A nanobody against an NlpC/P60 family protein

The starting design is a nanobody that rests all three of its CDR loops on a surface made mostly of loops in an NlpC/P60 family protein from Paenibacillaceae. The structures and binding effects described here are all computed, and none has been measured.

The target sequence, which may be one domain of the protein: MQNKFSFVRKIMTVTLGATILMSAFSVGQASFIPTAAAAVSKADRVVSLALSYKGRITYDFGTRNPSRLIFDCSSFTEFIFAKVGVDLKWGTKYQKYAGHYVSKSNLRKGDLVFFDTIGRNNRAINHVGIYMGSGKFIHDTPSVDGLAISNLSTGFWSTHYVTGRRVL

The starting nanobody: QVKLQQSGGGLVQPGGSLRLSCAASESNIIILLAGWYRQAPGNQRELVATISRRGRTNYADSVKGRFTISRDNAKNTVYLQMNNLEPGDTAVYYCNLLIWRPGEPLQNYWGQGTQVTVSS

Folding the sequences together gives this model.
């Protein structure tokens, strides 16, 4: 991630970030950026990356097109997790076996959550999302033609929930 | 319940063309994936073509270059343009639509079937 959001006016001028280093000024520096333990975890990075694509991704069944940002549910998870070094295969039929099982009560940020959304609700997994914590998950879904944040604890997604997997 | 109404089809000579249509009866739906399938007597139903909501198509090798699947989302209708028909294309053709409706799970719906006969 380049910290350039121009915005930053800044830059301040100095330089930063990078920079100057002096450095370091910075050699212990990543310094005003916390160390890895205090730094963003892979789970935090996964959720932050997924959120950064909100409004930019569109849904299309059976599609994996990163150059145009068109995905189905599992090609989106494949795309996001690859950015943190986890190689998920495209397809809920593969992803439902990734990592290890996690019960619904033990879900934590970055876990994959799986649903039965087609036909009878008979635990036939056909949808996947990324758990964000606090009963919420983010997923690429046809209902909004893109990324949505949905509630895992009530309603349709609660009754159609099948299983969770931890890959981080 | 969504009903699918197929139309088109009939008898045609080799080399001829037909256009099949498959219309969904309701306006508050989204067709996420549409497909045409065919079944000749004594055979299993086979996939002919699919089209996604955004227009990504796939074709069986036996019809590639001769058949074109398309959709009109405003009319909730899917089409199969069949050109350069051969006697081996003789079958009952079925559409299948994967449909989303608010508040319901996704559902597959099948059309009633349309006979296509290519005379020799």

Residues are numbered sequentially along each chain, not by an antibody scheme. CDR2 gathers around target Asp60, which hydrogen-bonds with binder Ser52 and the backbone of binder Arg53 and Arg54. Next door, target Phe61 lies against binder Leu33 and Leu98, while binder Leu32 and Trp100 meet target Pro142 and Ser143, respectively. Further along CDR3, the backbone of Leu106 pairs with that of target Thr117 and Gly119. Each variant is made from the best design so far, the reference, and compared with it. All replacements are in the binder.

Ser52→Phe puts an aromatic ring in place of the serine that hydrogen-bonds to target Asp60. The result is a large predicted loss, and the starting design remains the reference. The variant cannot be placed reliably on the target, so there are no new contacts to read. Phenylalanine has no hydroxyl to offer the aspartate and may also crowd the site.

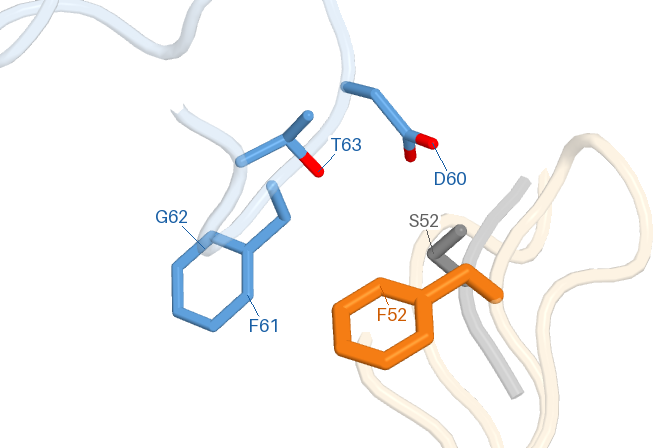
Ser52→Phe beside target Asp60, Phe61, Gly62 and Thr63, with the old side chain in gray, the new one in orange and target residues in blue. Dashes in these pictures mark polar contacts in a single prediction; some don't hold up in repeat predictions, and the text doesn't count them.

Leu106→Glu changes the CDR3 residue that pairs with the target backbone and lays its side chain on target Ile118. This variant is a poorer predicted binder and is dropped. Its pose is uncertain, but a carboxylate would plausibly be costly to strip of water against an isoleucine.

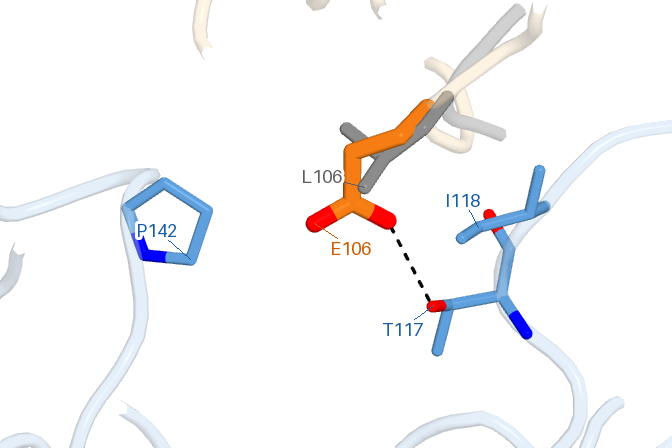
Leu106→Glu with target Thr117, Ile118 and Pro142.

Glu104→Ala/Pro105→Ser alters the part of CDR3 near target Phe156, which the proline rests against and the glutamate only grazes. The pair brings a predicted gain and becomes the reference. Ala104 still just brushes that ring, and Ser105 makes light contact with target Thr117, Ile118, Gly119, Phe156 and His160. Binder Gln107 gains a hydrogen bond to the backbone of target Gly119. Removing the proline's constraint may let the loop settle better, though this variant cannot separate that from removing the charge.

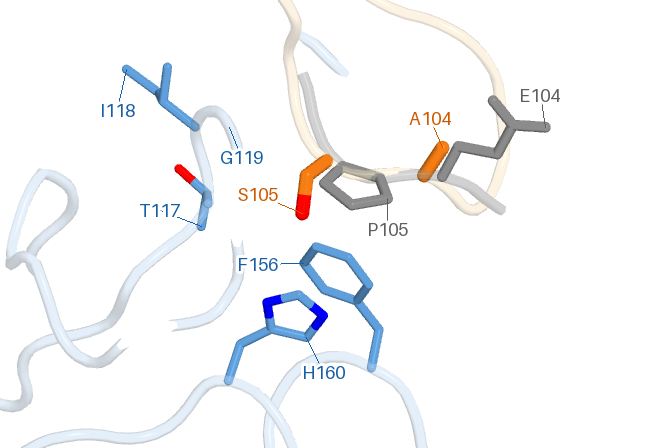
Glu104→Ala/Pro105→Ser near target Thr117, Ile118, Gly119, Phe156 and His160.

Ser105→Pro/Gln107→Leu returns proline to the lightly engaged position 105 and replaces the glutamine bonded to target Gly119. The predicted loss is large, and neither replacement is kept. No dependable pose emerges. Leucine cannot make a side-chain hydrogen bond and proline restricts the loop, so either could be responsible.

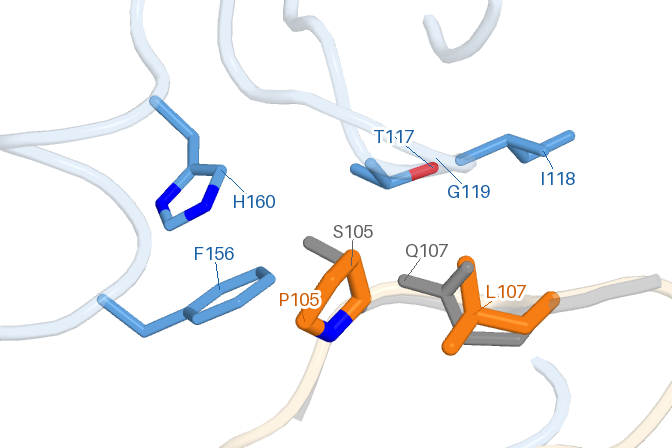
Ser105→Pro/Gln107→Leu with target Thr117 to Gly119, Phe156 and His160.

Leu106→Tyr/Gln107→Ser enlarges the side chain on target Ile118 and shortens the one that reaches target Gly119. It is a much poorer predicted binder, so the reference stands. Tyr106 keeps the backbone pairing and spreads over target Thr117, Ile118 and Pro142, whereas Ser107 loses the hydrogen bond and hardly reaches the glycine. The lost bond may matter, or the ring may fit awkwardly despite its broader contact.

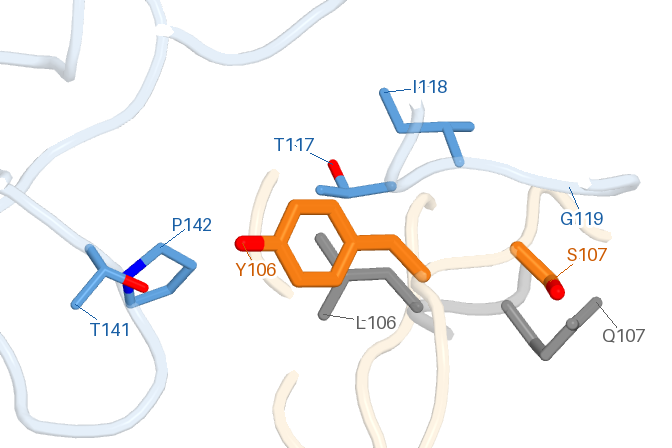
Leu106→Tyr/Gln107→Ser among target Thr117, Ile118, Gly119, Thr141 and Pro142.

Arg53→Gly/Ser105→Pro removes the side chain from a residue whose backbone bonds to target Asp60, and replaces the serine that skims the target in CDR3. A large predicted loss rules the pair out. Gly53 keeps the backbone bond and Pro105 lies on target Phe156 again, but binder Gln107 loses its bond to target Gly119. That fits the idea that proline holds CDR3 in a less suitable shape, although glycine could also loosen CDR2.

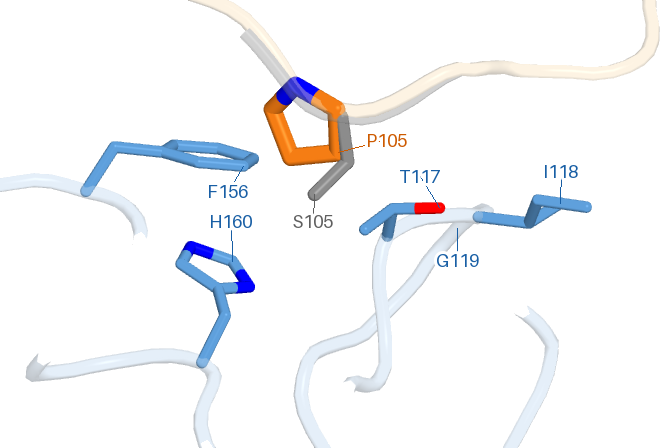
Ser105→Pro beside target Thr117, Ile118, Gly119, Phe156 and His160.

Ile30→Arg places a long, charged side chain at a CDR1 position that has no consistent contact with the target. This is a better predicted binder, and Arg30 joins Ala104 and Ser105 in the reference. The arginine hydrogen-bonds to the backbone of target Pro142 and Ser143, and binder Trp100 now also rests on that proline. Its reach and its hydrogen-bond donors probably let it use carbonyls that isoleucine could not.

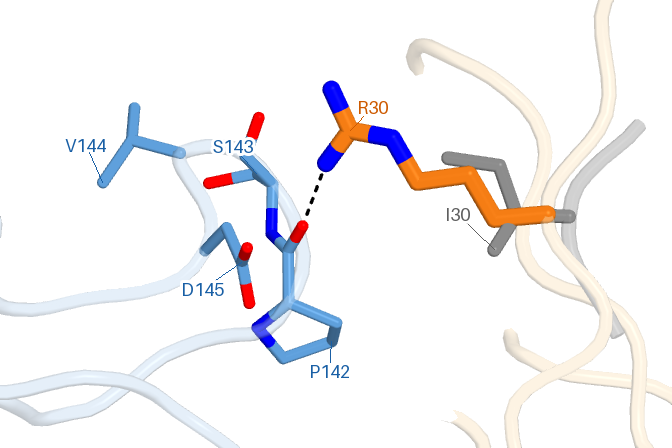
Ile30→Arg with target Pro142, Ser143, Val144 and Asp145.

Arg30→Ser/Ser105→Pro shortens the residue bonded to target Pro142 and Ser143 and puts proline at the lightly touching position 105. The variant suffers a large predicted loss and is set aside. Ser30 makes no lasting contact, and Pro105 only brushes target Thr117 and Phe156. Binder Trp100 leaves target Pro142, and binder Arg56 loses hydrogen bonds to target Phe61 and Thr63. Serine seems too short to stand in for arginine, but the proline may share the blame.

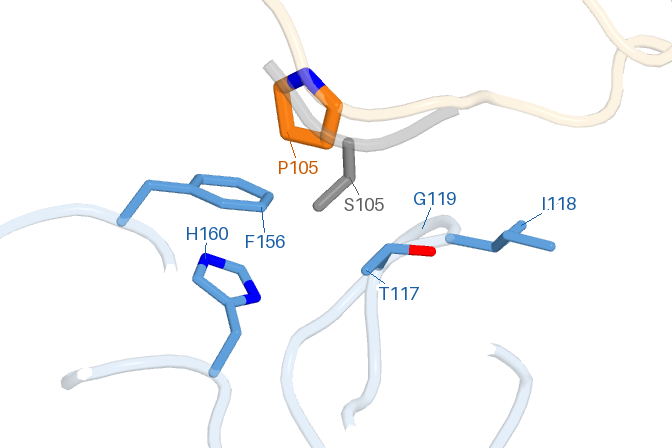
Ser105→Pro shown with target Phe156, His160 and Thr117 to Gly119.

Arg54→Val trims a CDR2 residue that lies against target Thr58 and Asp60 and bonds to the aspartate through its backbone. Predicted binding is essentially unchanged, and the reference keeps its arginine. Val54 retains the backbone bond and the contact with target Asp60 while giving up Thr58, and binder Ser105 settles against target Ile118. The main chain appears to matter more here than the positive charge.

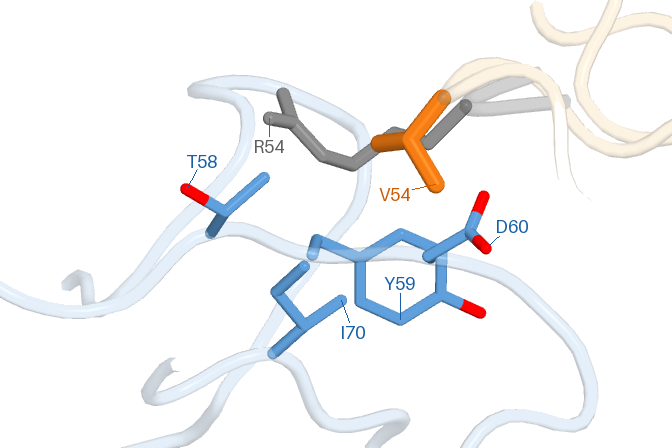
Arg54→Val beside target Thr58, Tyr59, Asp60 and Ile70.

Leu33→Gly/Arg54→Lys deletes a side chain that covers target Phe61 and swaps the arginine on target Thr58 and Asp60 for another base. The outcome is a much poorer predicted binder, which is not carried forward. Gly33 has no stable contact, and binder Trp100 slips off target Pro142. Lys54 keeps the backbone bond and forms a salt bridge with target Asp145. Since position 54 tolerates valine, the lost hydrophobic cover on the phenylalanine is the likelier cause, though it is not tested alone.

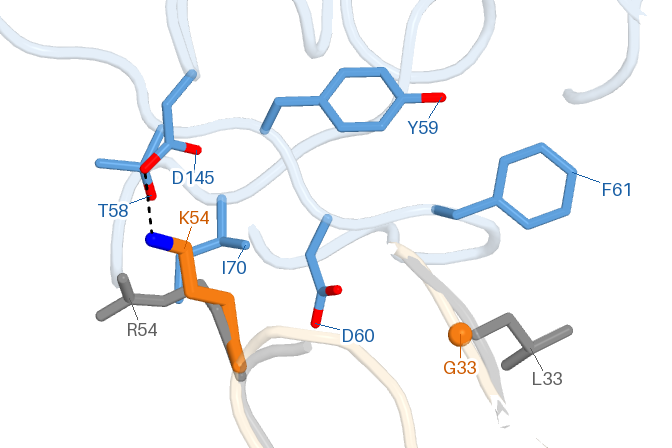
Leu33→Gly/Arg54→Lys with target Thr58 to Phe61, Ile70 and Asp145.

Ser52→Tyr exchanges the small hydroxyl partner of target Asp60 for a hydroxyl carried on a ring. It gives a predicted loss, and serine stays. Tyr52 lies against target Phe61 and Gly62 without bonding to the aspartate. Binder Arg56 loses its bond to the backbone of target Phe61, while binder Ser105 gains contact with target Ile118. The added packing apparently does not repay the lost hydrogen bonds.

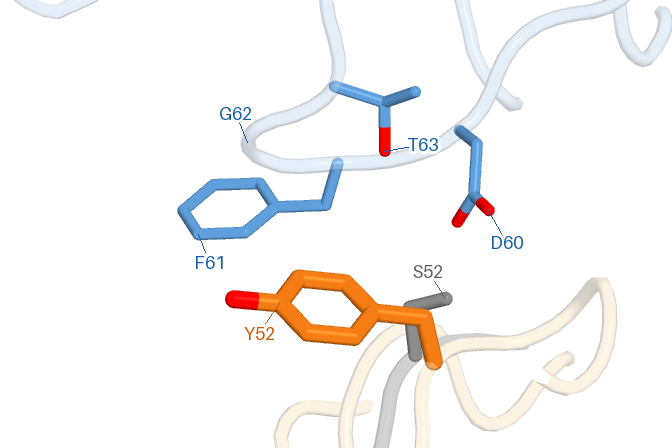
Ser52→Tyr next to target Asp60, Phe61, Gly62 and Thr63.

Arg30→Ile/Ser105→Pro restores two starting residues, replacing the arginine bonded to target Pro142 and Ser143 and the serine that grazes the target around Phe156. The predicted loss is large, and the reference is unchanged. Ile30 again finds no steady partner, binder Trp100 loses target Pro142, and Pro105 makes only glancing contacts. A new bond from binder Arg54 to the backbone of target Tyr59 does not compensate. This variant differs from the start only by Ala104, which suggests that the alanine alone cannot sustain the gains.

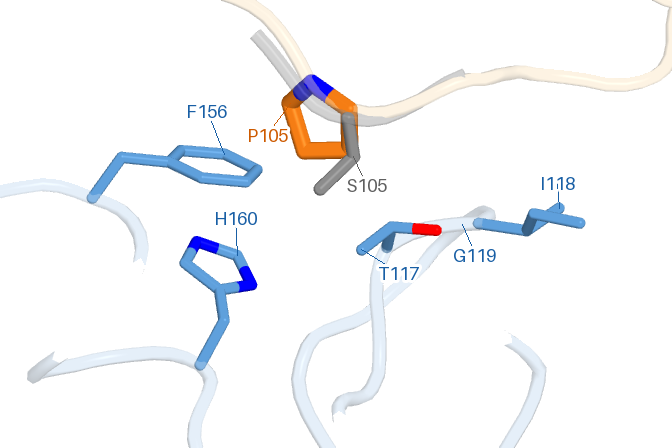
Ser105→Pro near target Thr117, Ile118, Gly119, Phe156 and His160.

Leu98→Asp/Leu106→Arg puts charges in place of the leucines on target Phe61 and Ile118. This variant is a far poorer predicted binder and is discarded. Its position on the target is unresolved. Both replacements would set a charged group against a hydrophobic side chain, a probable penalty that cannot be divided between them here.

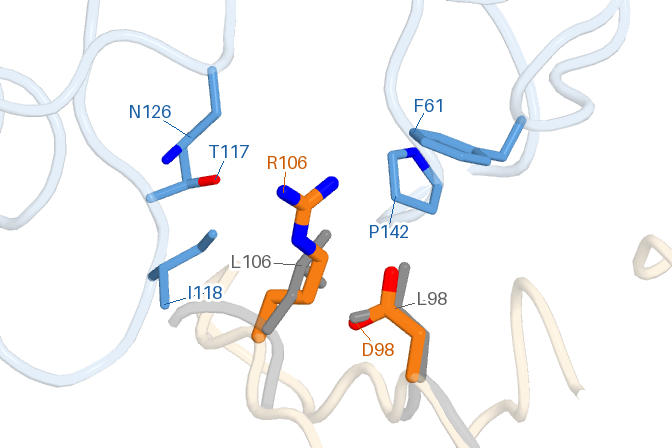
Leu98→Asp/Leu106→Arg with target Phe61, Thr117, Ile118, Asn126 and Pro142.

Arg54→Trp/Arg56→Gln changes the arginine on target Thr58 and Asp60 along with the one that hydrogen-bonds to target Thr63 and the backbone of target Phe61 and Gly62. A large predicted loss follows, and both arginines stay. Trp54 preserves the old contacts and adds a bond to the backbone of target Tyr59, but Gln56 only skims target Asp60 and Thr63. The contacts point to position 56, where the shorter, neutral glutamine fails to reproduce the arginine's bonds, although a cost from the bulky tryptophan is not excluded.

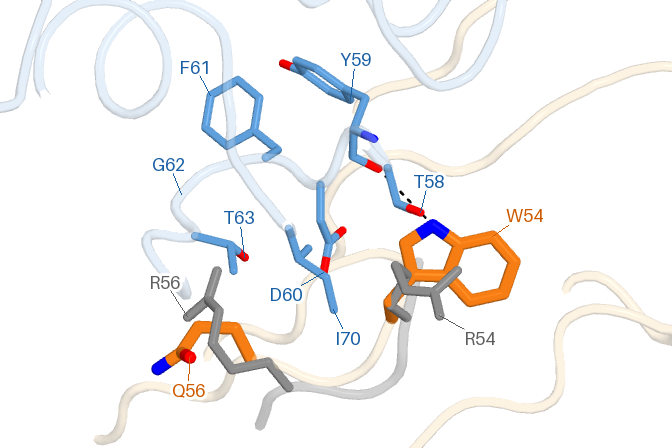
Arg54→Trp/Arg56→Gln along target Thr58 to Thr63, with target Ile70.

Arg54→Gln/Leu106→Val removes the charge beside target Thr58 and Asp60 and shortens the aliphatic side chain on target Ile118. Together they yield a predicted gain, and both enter the reference. Each new residue keeps its predecessor's contacts, and binder Arg30 now lies against target Asp145. Valine favors an extended backbone, which may suit the pairing with target Thr117 and Gly119, and glutamine may ease repulsion among the binder's arginines. The contacts do not reveal which replacement matters.

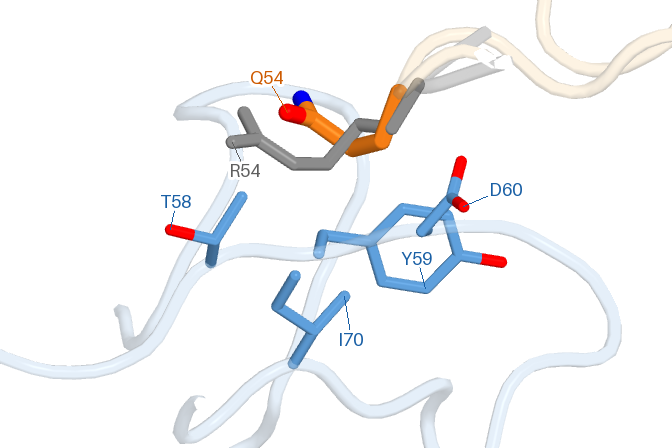
Arg54→Gln with target Thr58, Tyr59, Asp60 and Ile70.

Ser52→Asn offers target Asp60 an amide in place of the serine's hydrogen-bonding hydroxyl. It is a much poorer predicted binder, and serine is retained. Asn52 bonds to target Asp60 and Thr63 and presses against the aspartate, while binder Arg56 loses its bond to the backbone of target Phe61. These contacts hardly explain so large a loss, though tyrosine disturbs the same bond, hinting that there is little spare room.

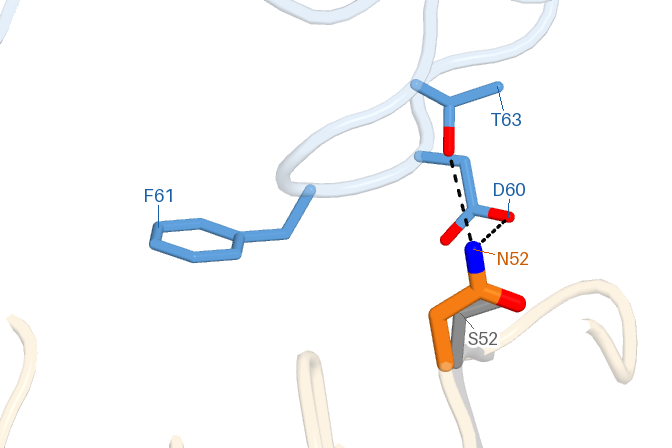
Ser52→Asn beside target Asp60, Phe61 and Thr63.

Leu98→Asn replaces a leucine on target Phe61 with a polar residue of similar size. The predicted loss is large, and the leucine stays. No trustworthy pose is found, but with size nearly conserved, the likely explanation is that the phenylalanine needs a nonpolar neighbor.

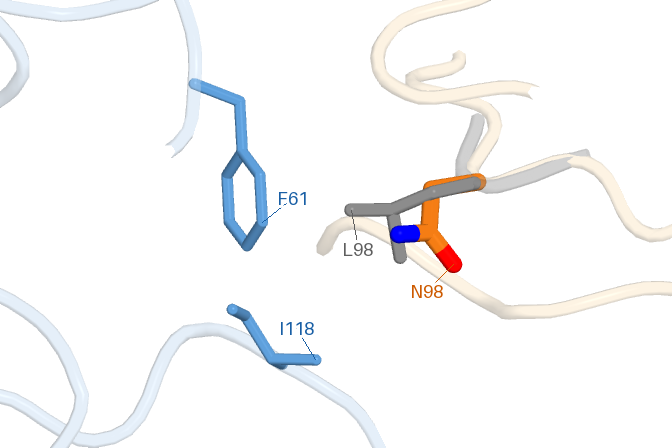
Leu98→Asn, with the variant laid onto the reference pose, near target Phe61 and Ile118.

The best design overall carries Ile30→Arg/Arg54→Gln/Glu104→Ala/Pro105→Ser/Leu106→Val. It is a much better predicted binder than the start, with a confidently modelled interface in which binder Arg30 and Arg53 both form salt bridges with target Asp145.

Its sequence: QVKLQQSGGGLVQPGGSLRLSCAASESNIRILLAGWYRQAPGNQRELVATISRQGRTNYADSVKGRFTISRDNAKNTVYLQMNNLEPGDTAVYYCNLLIWRPGASVQNYWGQGTQVTVSS

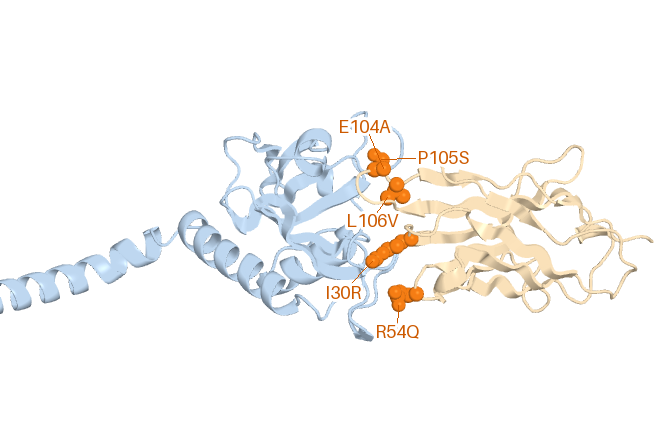
The whole final complex, with the target in pale blue, the binder in pale orange and the side chains that differ from the start as orange spheres.

Against this target, the predictions favor a close polar fit along the target loop from Asp60 to Thr63. That means a small serine at binder position 52, backbone hydrogen bonds from positions 53 and 54, and probably arginine at 56. The side chain at 54 is more forgiving and need not be charged. Target Phe61 is best served by nonpolar cover from binder Leu98 and, on less direct evidence, Leu33. Along target Pro142 to Asp145, the predictions favor a long, positive hydrogen-bond donor at binder position 30, beside the packing of binder Leu32 and Trp100.

In CDR3, the favored arrangement is a modest aliphatic residue at 106, lying on target Ile118 with its backbone paired to the target's. Binder Ala104 and Ser105 precede it, and Gln107 follows and bonds to target Gly119. The predictions argue against enlarging binder Ser52, making position 98 polar or putting charge at 106. Proline at 105 also looks best avoided, since every variant that restores it is a much poorer predicted binder, although it always comes with another replacement.